Side-chain changes in an antibody Fv designed against a bacterial DUF6960 family protein

The target is a bacterial DUF6960 family protein: MNQHGCPEFRIGDRVRVVSSDRHRSPHAGTIREVVWHHKDARYNYYIEERGHKVSTRYLAVDLEPDGS

The starting Fv, with each chain numbered sequentially, is: VH: QVQLVQSGAEVKKPGASVKVSCKASGYTFTDYGISWVRQAPGQGIEWMGWIYPKYDSFNYAQKVQGRVTMTTDRSTSTAYMDLRSLRSDDTAVYYCARKNNGSGSGSFYYASLDVWGQGTTVTVSS VL: DVVMTQSPLSLPVTLGQPASISCRSSQSYTGRSLYYRLNWFQQRPGQSPRRLIYKGSTRASGVPDRFSGSGSGTDFTLKISRVEAEDVGFYYCMQTLNGLFTFGGGTKVEIK

In silico complex, binder last:
Amino acid sequence: MNQHGCPEFRIGDRVRVVSSDRHRSPHAGTIREVVWHHKDARYNYYIEERGHKVSTRYLAVDLEPDGS
Amino acid sequence: QVQLVQSGAEVKKPGASVKVSCKASGYTFTDYGISWVRQAPGQGIEWMGWIYPKYDSFNYAQKVQGRVTMTTDRSTSTAYMDLRSLRSDDTAVYYCARKNNGSGSGSFYYASLDVWGQGTTVTVSS
Amino acid sequence: DVVMTQSPLSLPVTLGQPASISCRSSQSYTGRSLYYRLNWFQQRPGQSPRRLIYKGSTRASGVPDRFSGSGSGTDFTLKISRVEAEDVGFYYCMQTLNGLFTFGGGTKVEIK
């Protein structure tokens, strides 16, 4: 267990981007990287969509579960 | 029927430890987390942490970090909360509650506390 | 860390009249995500808390339809359309974010 606690989303989780003023481009995919961001004091997430890495850095509030 | 049954009341001296149990029934124990909260006399609800048996994952509230350990025993479908180095301001009713985990990803997005135990009074007095 | 601020602290109400309880999140607004992370709980005198509302406005099983949740941005409301004697007790909001659960300070509802 890392010192920052358990992240809200884990590698392999299916997610989609919540539509908001922060993120206008729709994306859905799989969590591939979970990184603690020191300045934000929270986890950041990167997703893979159809085999391609989405370059945008997401916070937990930016994401929702994409079914199962 | 989903049920959480907690261990009985405890009276402790400052510096001691307490271990409260929460026995689950009526559902598949490893499919849900268990969250622990407490409520001091006349006060609001304070979240202490949660544990999720499926992945042995947990988060603790910063206020109790370092003094609390949450564990589970899958064979008895029981969750435990062990609070050490007790102080008088740890006097409270301690509740366990089943943490709703959506299937697959996003265990916290729709997370809730859908079933609650009956509470365990822990009194810390010199 | 998120702080959930409830108001009022105490809410005396007349039987049969509406009641409204507010909850505000200190987290920056990011669309509807905060709303779907909001829960409301009721604690009657001498009892364990019970869930009333989850996902912002979804009533839990067995909760009467006089209870409703609403909100936008960082501001959320629990409404009781017609207060009944059994509604006496404490009400708490809770928001789930970043793997943590944060309760509001509570609102006492009592019959005046």

All structures and outcomes here are computed, so every statement about binding is a prediction rather than a measurement.

Design 1 combines heavy-chain Ser103Thr/light-chain Thr30Trp. In the starting Fv, which serves as the parent, Ser103 has no stable target contact and Thr30 only grazes target Ser20. The pair is predicted to be deleterious and is not kept. The variant cannot be placed reliably on the target. The bulky indole may crowd the interface, but the two changes cannot be separated.

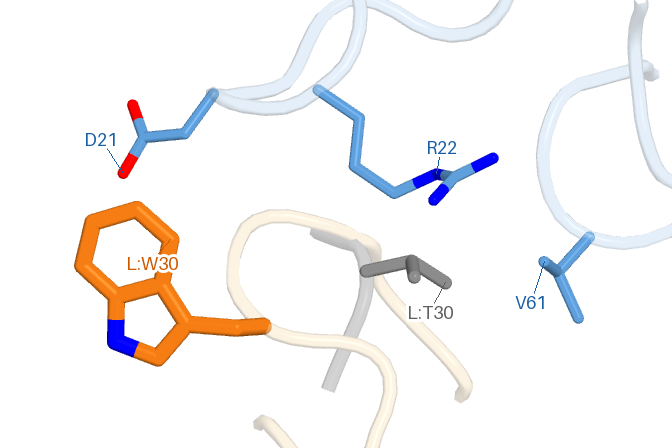
Light-chain Thr30Trp overlaid on the parent pose near target Asp21, Arg22 and Val61, with the old side chain gray, the new one orange and the target residues blue. Only one of the repeated predictions is pictured each time, with dashes for its possible hydrogen bonds; a bond that most other predictions lack is treated as absent in the text.

Design 2 carries heavy-chain Tyr109Ala/light-chain Arg37Pro. Tyr109 hydrogen-bonds to target Glu64 and lies against it and Pro65, while Arg37 forms a salt bridge with target Glu8 and a hydrogen bond to the target Ala60 backbone. The result is a far poorer predicted binder, and the parent stays. No dependable binding mode emerges, plausibly because neither replacement can reproduce these polar interactions, and proline may also distort CDR-L1.

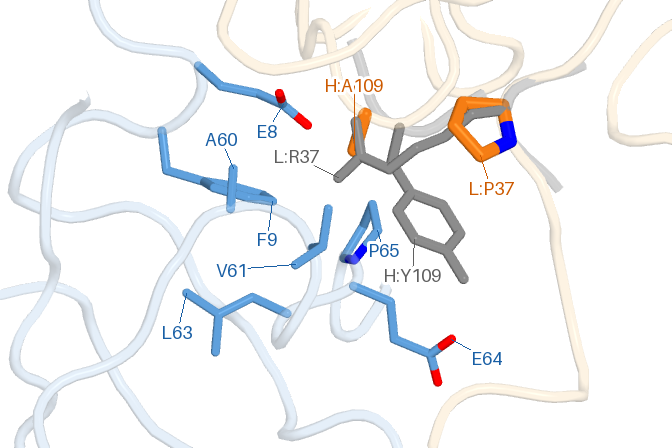
Heavy-chain Tyr109Ala/light-chain Arg37Pro overlaid on the parent pose, with target residues including Glu8, Ala60, Glu64 and Pro65.

Design 3 makes the single change light-chain Asn98Glu in CDR-L3, where the asparagine's backbone hydrogen-bonds to target Glu8. The modelled interaction gets stronger, and this design becomes the parent. Glu98 keeps the backbone bond and rests against target Arg42 in a new salt bridge, the likely source of the gain. Elsewhere, light-chain Arg32 pairs with target Glu64 but also approaches the like-charged target Arg16.

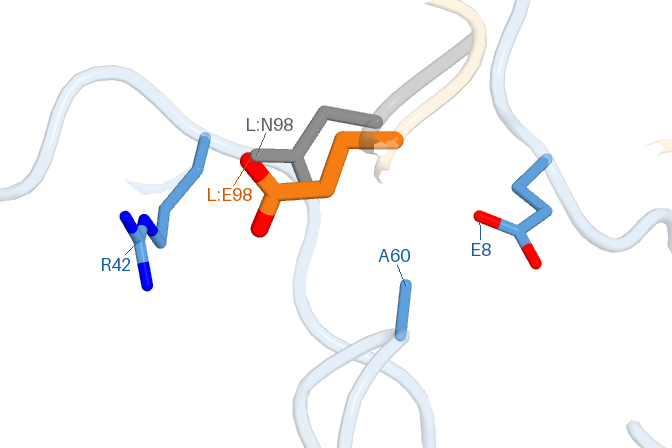
Light-chain Asn98Glu with target Glu8, Arg42 and Ala60.

Design 4 introduces heavy-chain Ser105Ala/light-chain Arg37Gln. Ser105 touches target Asp13, and Arg37 engages target Glu8 and Ala60 as before. The combination is predicted to be strongly deleterious and is dropped. Its placement on the target is uncertain. Neutral glutamine cannot form the salt bridge, although losing the serine hydroxyl may also contribute.

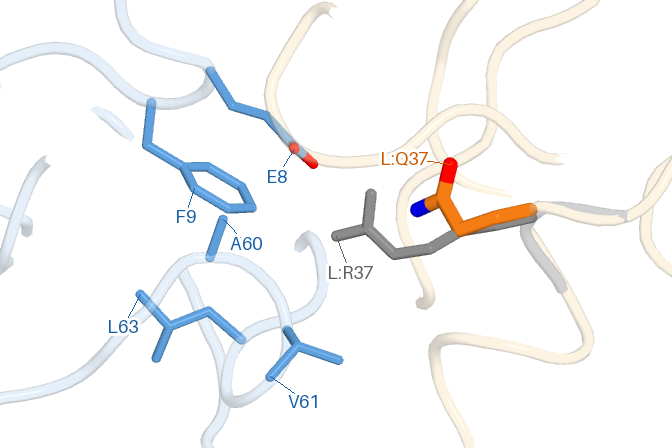
Light-chain Arg37Gln overlaid on the parent pose, with target Glu8, Phe9, Ala60, Val61 and Leu63.

Design 5, light-chain Arg37Lys/Glu98Val, changes the salt-bridge partners of target Glu8 and Arg42, respectively. The modelled interaction becomes much weaker, leaving the parent in place. No reliable complex is obtained. Valine removes the charge facing target Arg42, and lysine, though positive, may lack arginine's reach and hydrogen-bonding geometry. Whether lysine alone would be tolerated remains open.

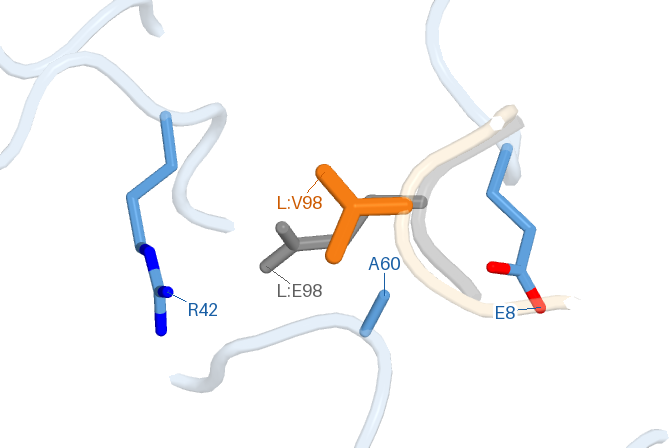
Light-chain Glu98Val overlaid on the parent pose, with target Glu8, Arg42 and Ala60.

Design 6 is light-chain Ser33Thr. This CDR-L1 serine sits against target Val18 and hydrogen-bonds to the target Val61 backbone. The variant is a poorer predicted binder and is set aside. Thr33 touches target Val61 without the hydrogen bond. Light-chain Glu98 gains contact with target Ala60, but light-chain Tyr29 and Thr30 lose contacts with target Ser20 and Asp21, respectively, suggesting that the added methyl group shifts the loop.

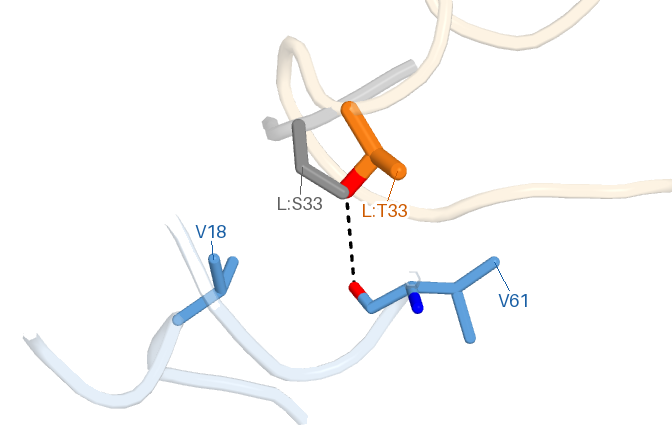
Light-chain Ser33Thr with target Val18 and Val61.

Design 7, light-chain Ser33Val, replaces the same serine beside target Val18 and Val61. This change is predicted to be strongly deleterious and is not retained. The model finds no convincing arrangement of the complex. Valine is branched like threonine but has no hydroxyl, so it probably adds crowding while ruling out a side-chain hydrogen bond.

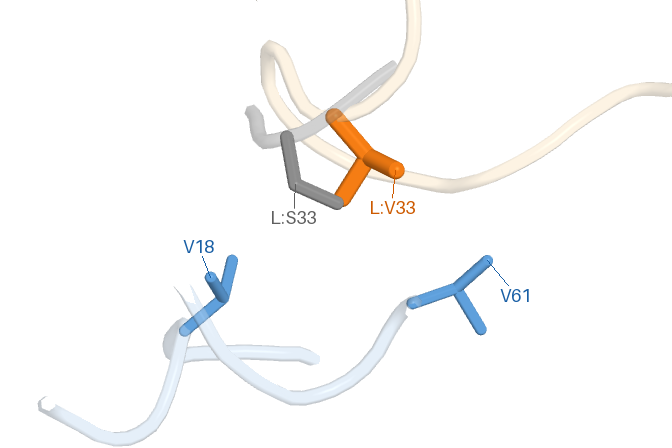
Light-chain Ser33Val with target Val18 and Val61.

Design 8 combines heavy-chain Gly106Gln/light-chain Tyr29Pro. Gly106 brushes target Phe9, Asp13 and Pro65. Tyr29 lies across target Ser20, Arg22 and Val61 and hydrogen-bonds to that valine's backbone. The modelled interaction weakens, and the parent is kept. Gln106 gains a hydrogen bond to target Arg10, but Pro29 makes no lasting contact and light-chain Thr30 releases target Asp21. The losses in CDR-L1 appear to outweigh the new bond, though neither change is isolated.

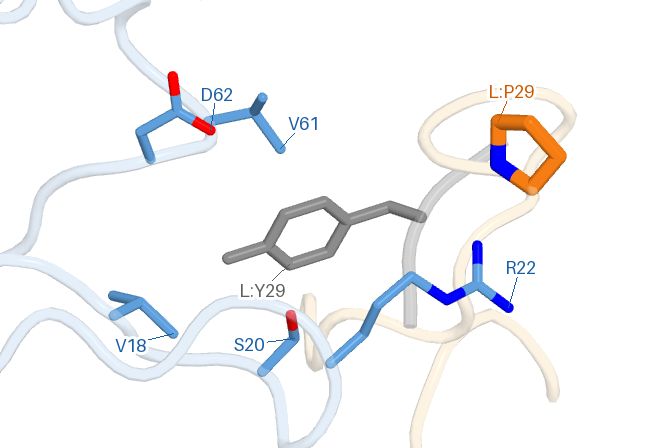
Light-chain Tyr29Pro with target Val18, Ser20, Arg22, Val61 and Asp62.

Design 9, heavy-chain Gly104Tyr, alters a CDR-H3 glycine in marginal contact with target Arg10 and Asp13. The change is predicted to be neutral and is not carried forward. Tyr104 finds no stable partner, although heavy-chain Ser105 gains a hydrogen bond to target Asp13. The position seems to accommodate a ring without making use of it.

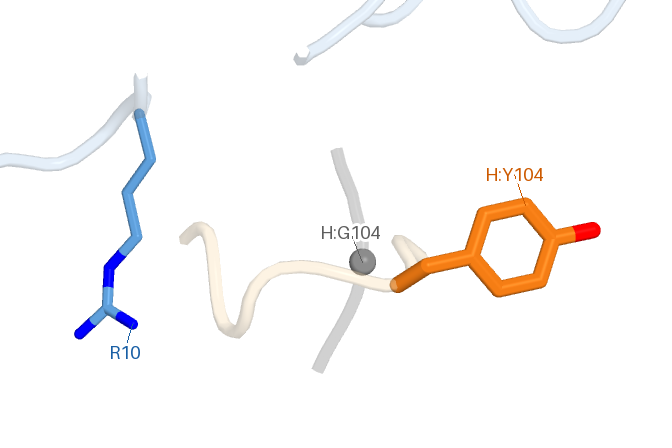
Heavy-chain Gly104Tyr with target Arg10.

Design 10, light-chain Tyr29Trp, enlarges the ring that meets target Ser20, Arg22 and Val61. Predicted binding is essentially unchanged, so the parent remains. Trp29 additionally reaches target Val18 and Asp62 but lacks the hydrogen bond to target Val61. Light-chain Arg32 loses both its salt bridge to target Glu64 and its close approach to target Arg16. These gains and losses may roughly cancel.

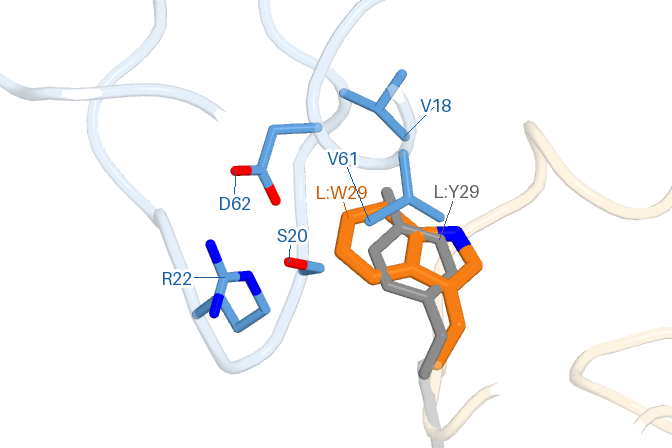
Light-chain Tyr29Trp with target Val18, Ser20, Arg22, Val61 and Asp62.

Design 11 carries light-chain Tyr29Phe/Tyr35Leu. Tyr29 contacts target Ser20, Arg22 and Val61, whereas Tyr35 has no consistent target contact. This design is a better predicted binder and becomes the parent. Phe29 gives up the hydrogen bond but covers target Val18, Ser20, Arg22, Val61 and Asp62, while Leu35 stays out of the interface. A nonpolar ring may suit the two valines. However, tryptophan reaches the same residues without benefit, so a finer difference in fit or an indirect effect of Leu35 could be responsible.

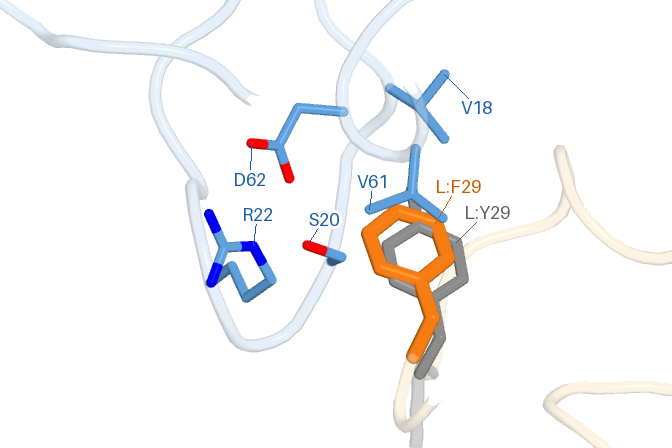
Light-chain Tyr29Phe with target Val18, Ser20, Arg22, Val61 and Asp62.

Design 12 introduces heavy-chain Ser107Asn/light-chain Arg32Ile. In the parent, Ser107 lightly touches target Glu8 and Arg10, and Arg32 only skims target Val18. The modelled interaction is much weaker, and both changes are discarded. Asn107 lies against target Glu8 and Phe9, and Ile32 against target Ser20, Arg22 and Val61. Meanwhile, light-chain Phe29 loses target Val18 and Ser20, and light-chain Gln27 loses its hydrogen bond to target Arg42. Isoleucine may compete for the surface that the phenyl ring occupies.

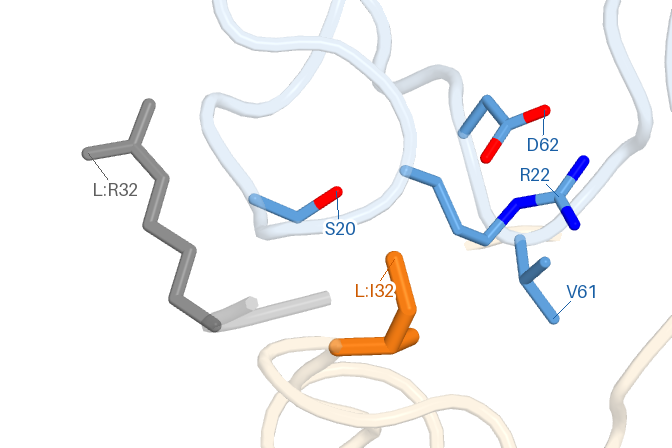
Light-chain Arg32Ile, with the parent overlaid on the new pose, beside target Ser20, Arg22, Val61 and Asp62.

Design 13, light-chain Ser33Trp, replaces the serine that touches target Val18 and bonds to the target Val61 backbone. A far poorer predicted binder results, and the parent stands. Trp33 contacts target Val18 and Glu64, but the hydrogen bond is gone. Light-chain Gln27 also loses its bond to target Arg42, and light-chain Phe29 separates from target Asp62. The indole probably pushes the surrounding loop out of position.

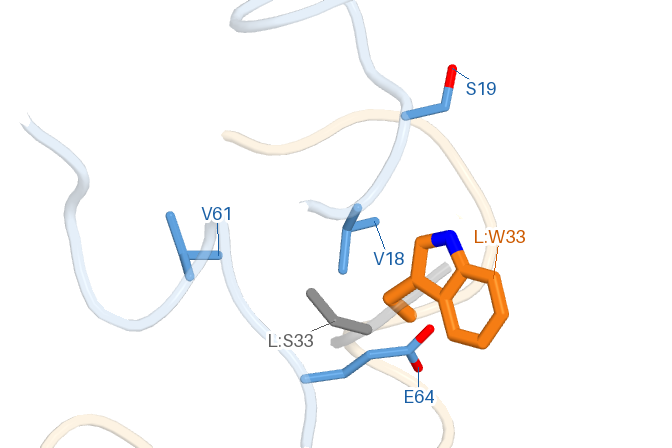
Light-chain Ser33Trp with target Val18, Ser19, Val61 and Glu64.

Design 14, light-chain Phe29Trp, changes the ring covering target Val18, Ser20, Arg22, Val61 and Asp62. It is predicted to be strongly deleterious and is not adopted. Trp29 holds no steady contact, light-chain Gln27 loses its bond to target Arg42, and light-chain Leu97 leaves target Ala60, although heavy-chain Tyr110 now meets target Pro65. Design 10 tolerates tryptophan and differs only in retaining light-chain Tyr35, so the fit of the larger ring may depend on the rest of the loop.

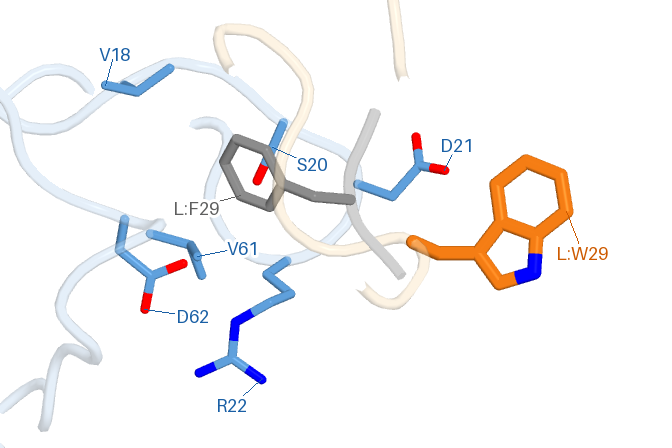
Light-chain Phe29Trp with target Val18, Ser20, Asp21, Arg22, Val61 and Asp62.

Design 15 carries light-chain Phe29Tyr/Thr30Ser. Phe29 covers the same patch, and Thr30 rests against target Asp21, hydrogen-bonding to its backbone and side chain. The modelled interaction gets weaker, and the parent is retained. Tyr29 regains the bond to the target Val61 backbone but misses target Asp62, while Ser30 keeps the Asp21 contacts except for the side-chain bond. Either loss could explain the decline.

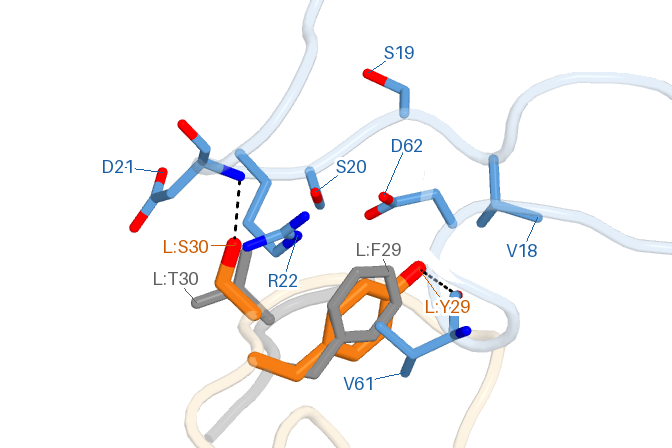
Light-chain Phe29Tyr/Thr30Ser with target residues including Ser20, Asp21, Arg22, Val61 and Asp62.

The best design overall is design 11, which carries light-chain Tyr29Phe/Tyr35Leu/Asn98Glu and is a far better predicted binder than the starting Fv, with a confidently modelled interface. Its sequence is: VH: QVQLVQSGAEVKKPGASVKVSCKASGYTFTDYGISWVRQAPGQGIEWMGWIYPKYDSFNYAQKVQGRVTMTTDRSTSTAYMDLRSLRSDDTAVYYCARKNNGSGSGSFYYASLDVWGQGTTVTVSS VL: DVVMTQSPLSLPVTLGQPASISCRSSQSFTGRSLLYRLNWFQQRPGQSPRRLIYKGSTRASGVPDRFSGSGSGTDFTLKISRVEAEDVGFYYCMQTLEGLFTFGGGTKVEIK

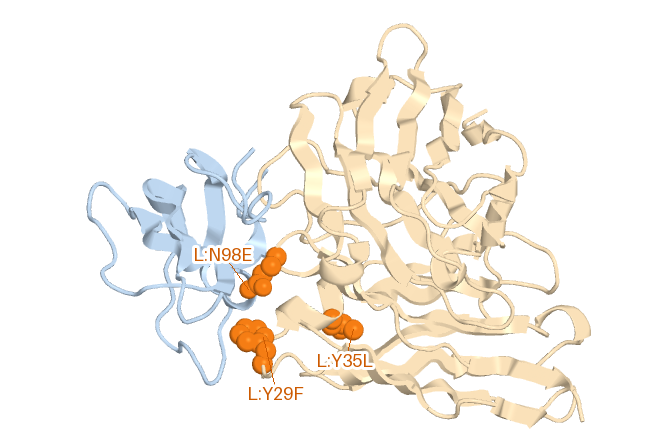
The whole final complex, with the target pale blue, the binder pale orange and the side chains that differ from the start as orange spheres.

Against this target, the predictions favor complementary charges, with light-chain Glu98 facing target Arg42 and light-chain Arg37 facing target Glu8, although the arginine is only ever varied alongside another change. They also favor a closely fitted CDR-L1, in which light-chain Phe29, accompanied by Leu35, covers the patch around target Val18 and Val61, light-chain Thr30 and Gln27 bond to target Asp21 and Arg42, respectively, and the small light-chain Ser33 bonds to the target Val61 backbone. Heavy-chain Trp50 and Asn59 at target Cys6, heavy-chain Ser105 at target Asp13 and Arg14, and the heavy-chain rings Phe108 and Tyr109 at target Glu8, Glu64 and Pro65 round out the modelled interface, though their separate contributions are untested. The predictions disfavor disrupting the two salt bridges, placing branched or bulky residues at light-chain position 33, and putting tryptophan at light-chain position 29 alongside Leu35. With less certainty, they also argue against proline or added hydrophobic bulk elsewhere in the contacting part of CDR-L1.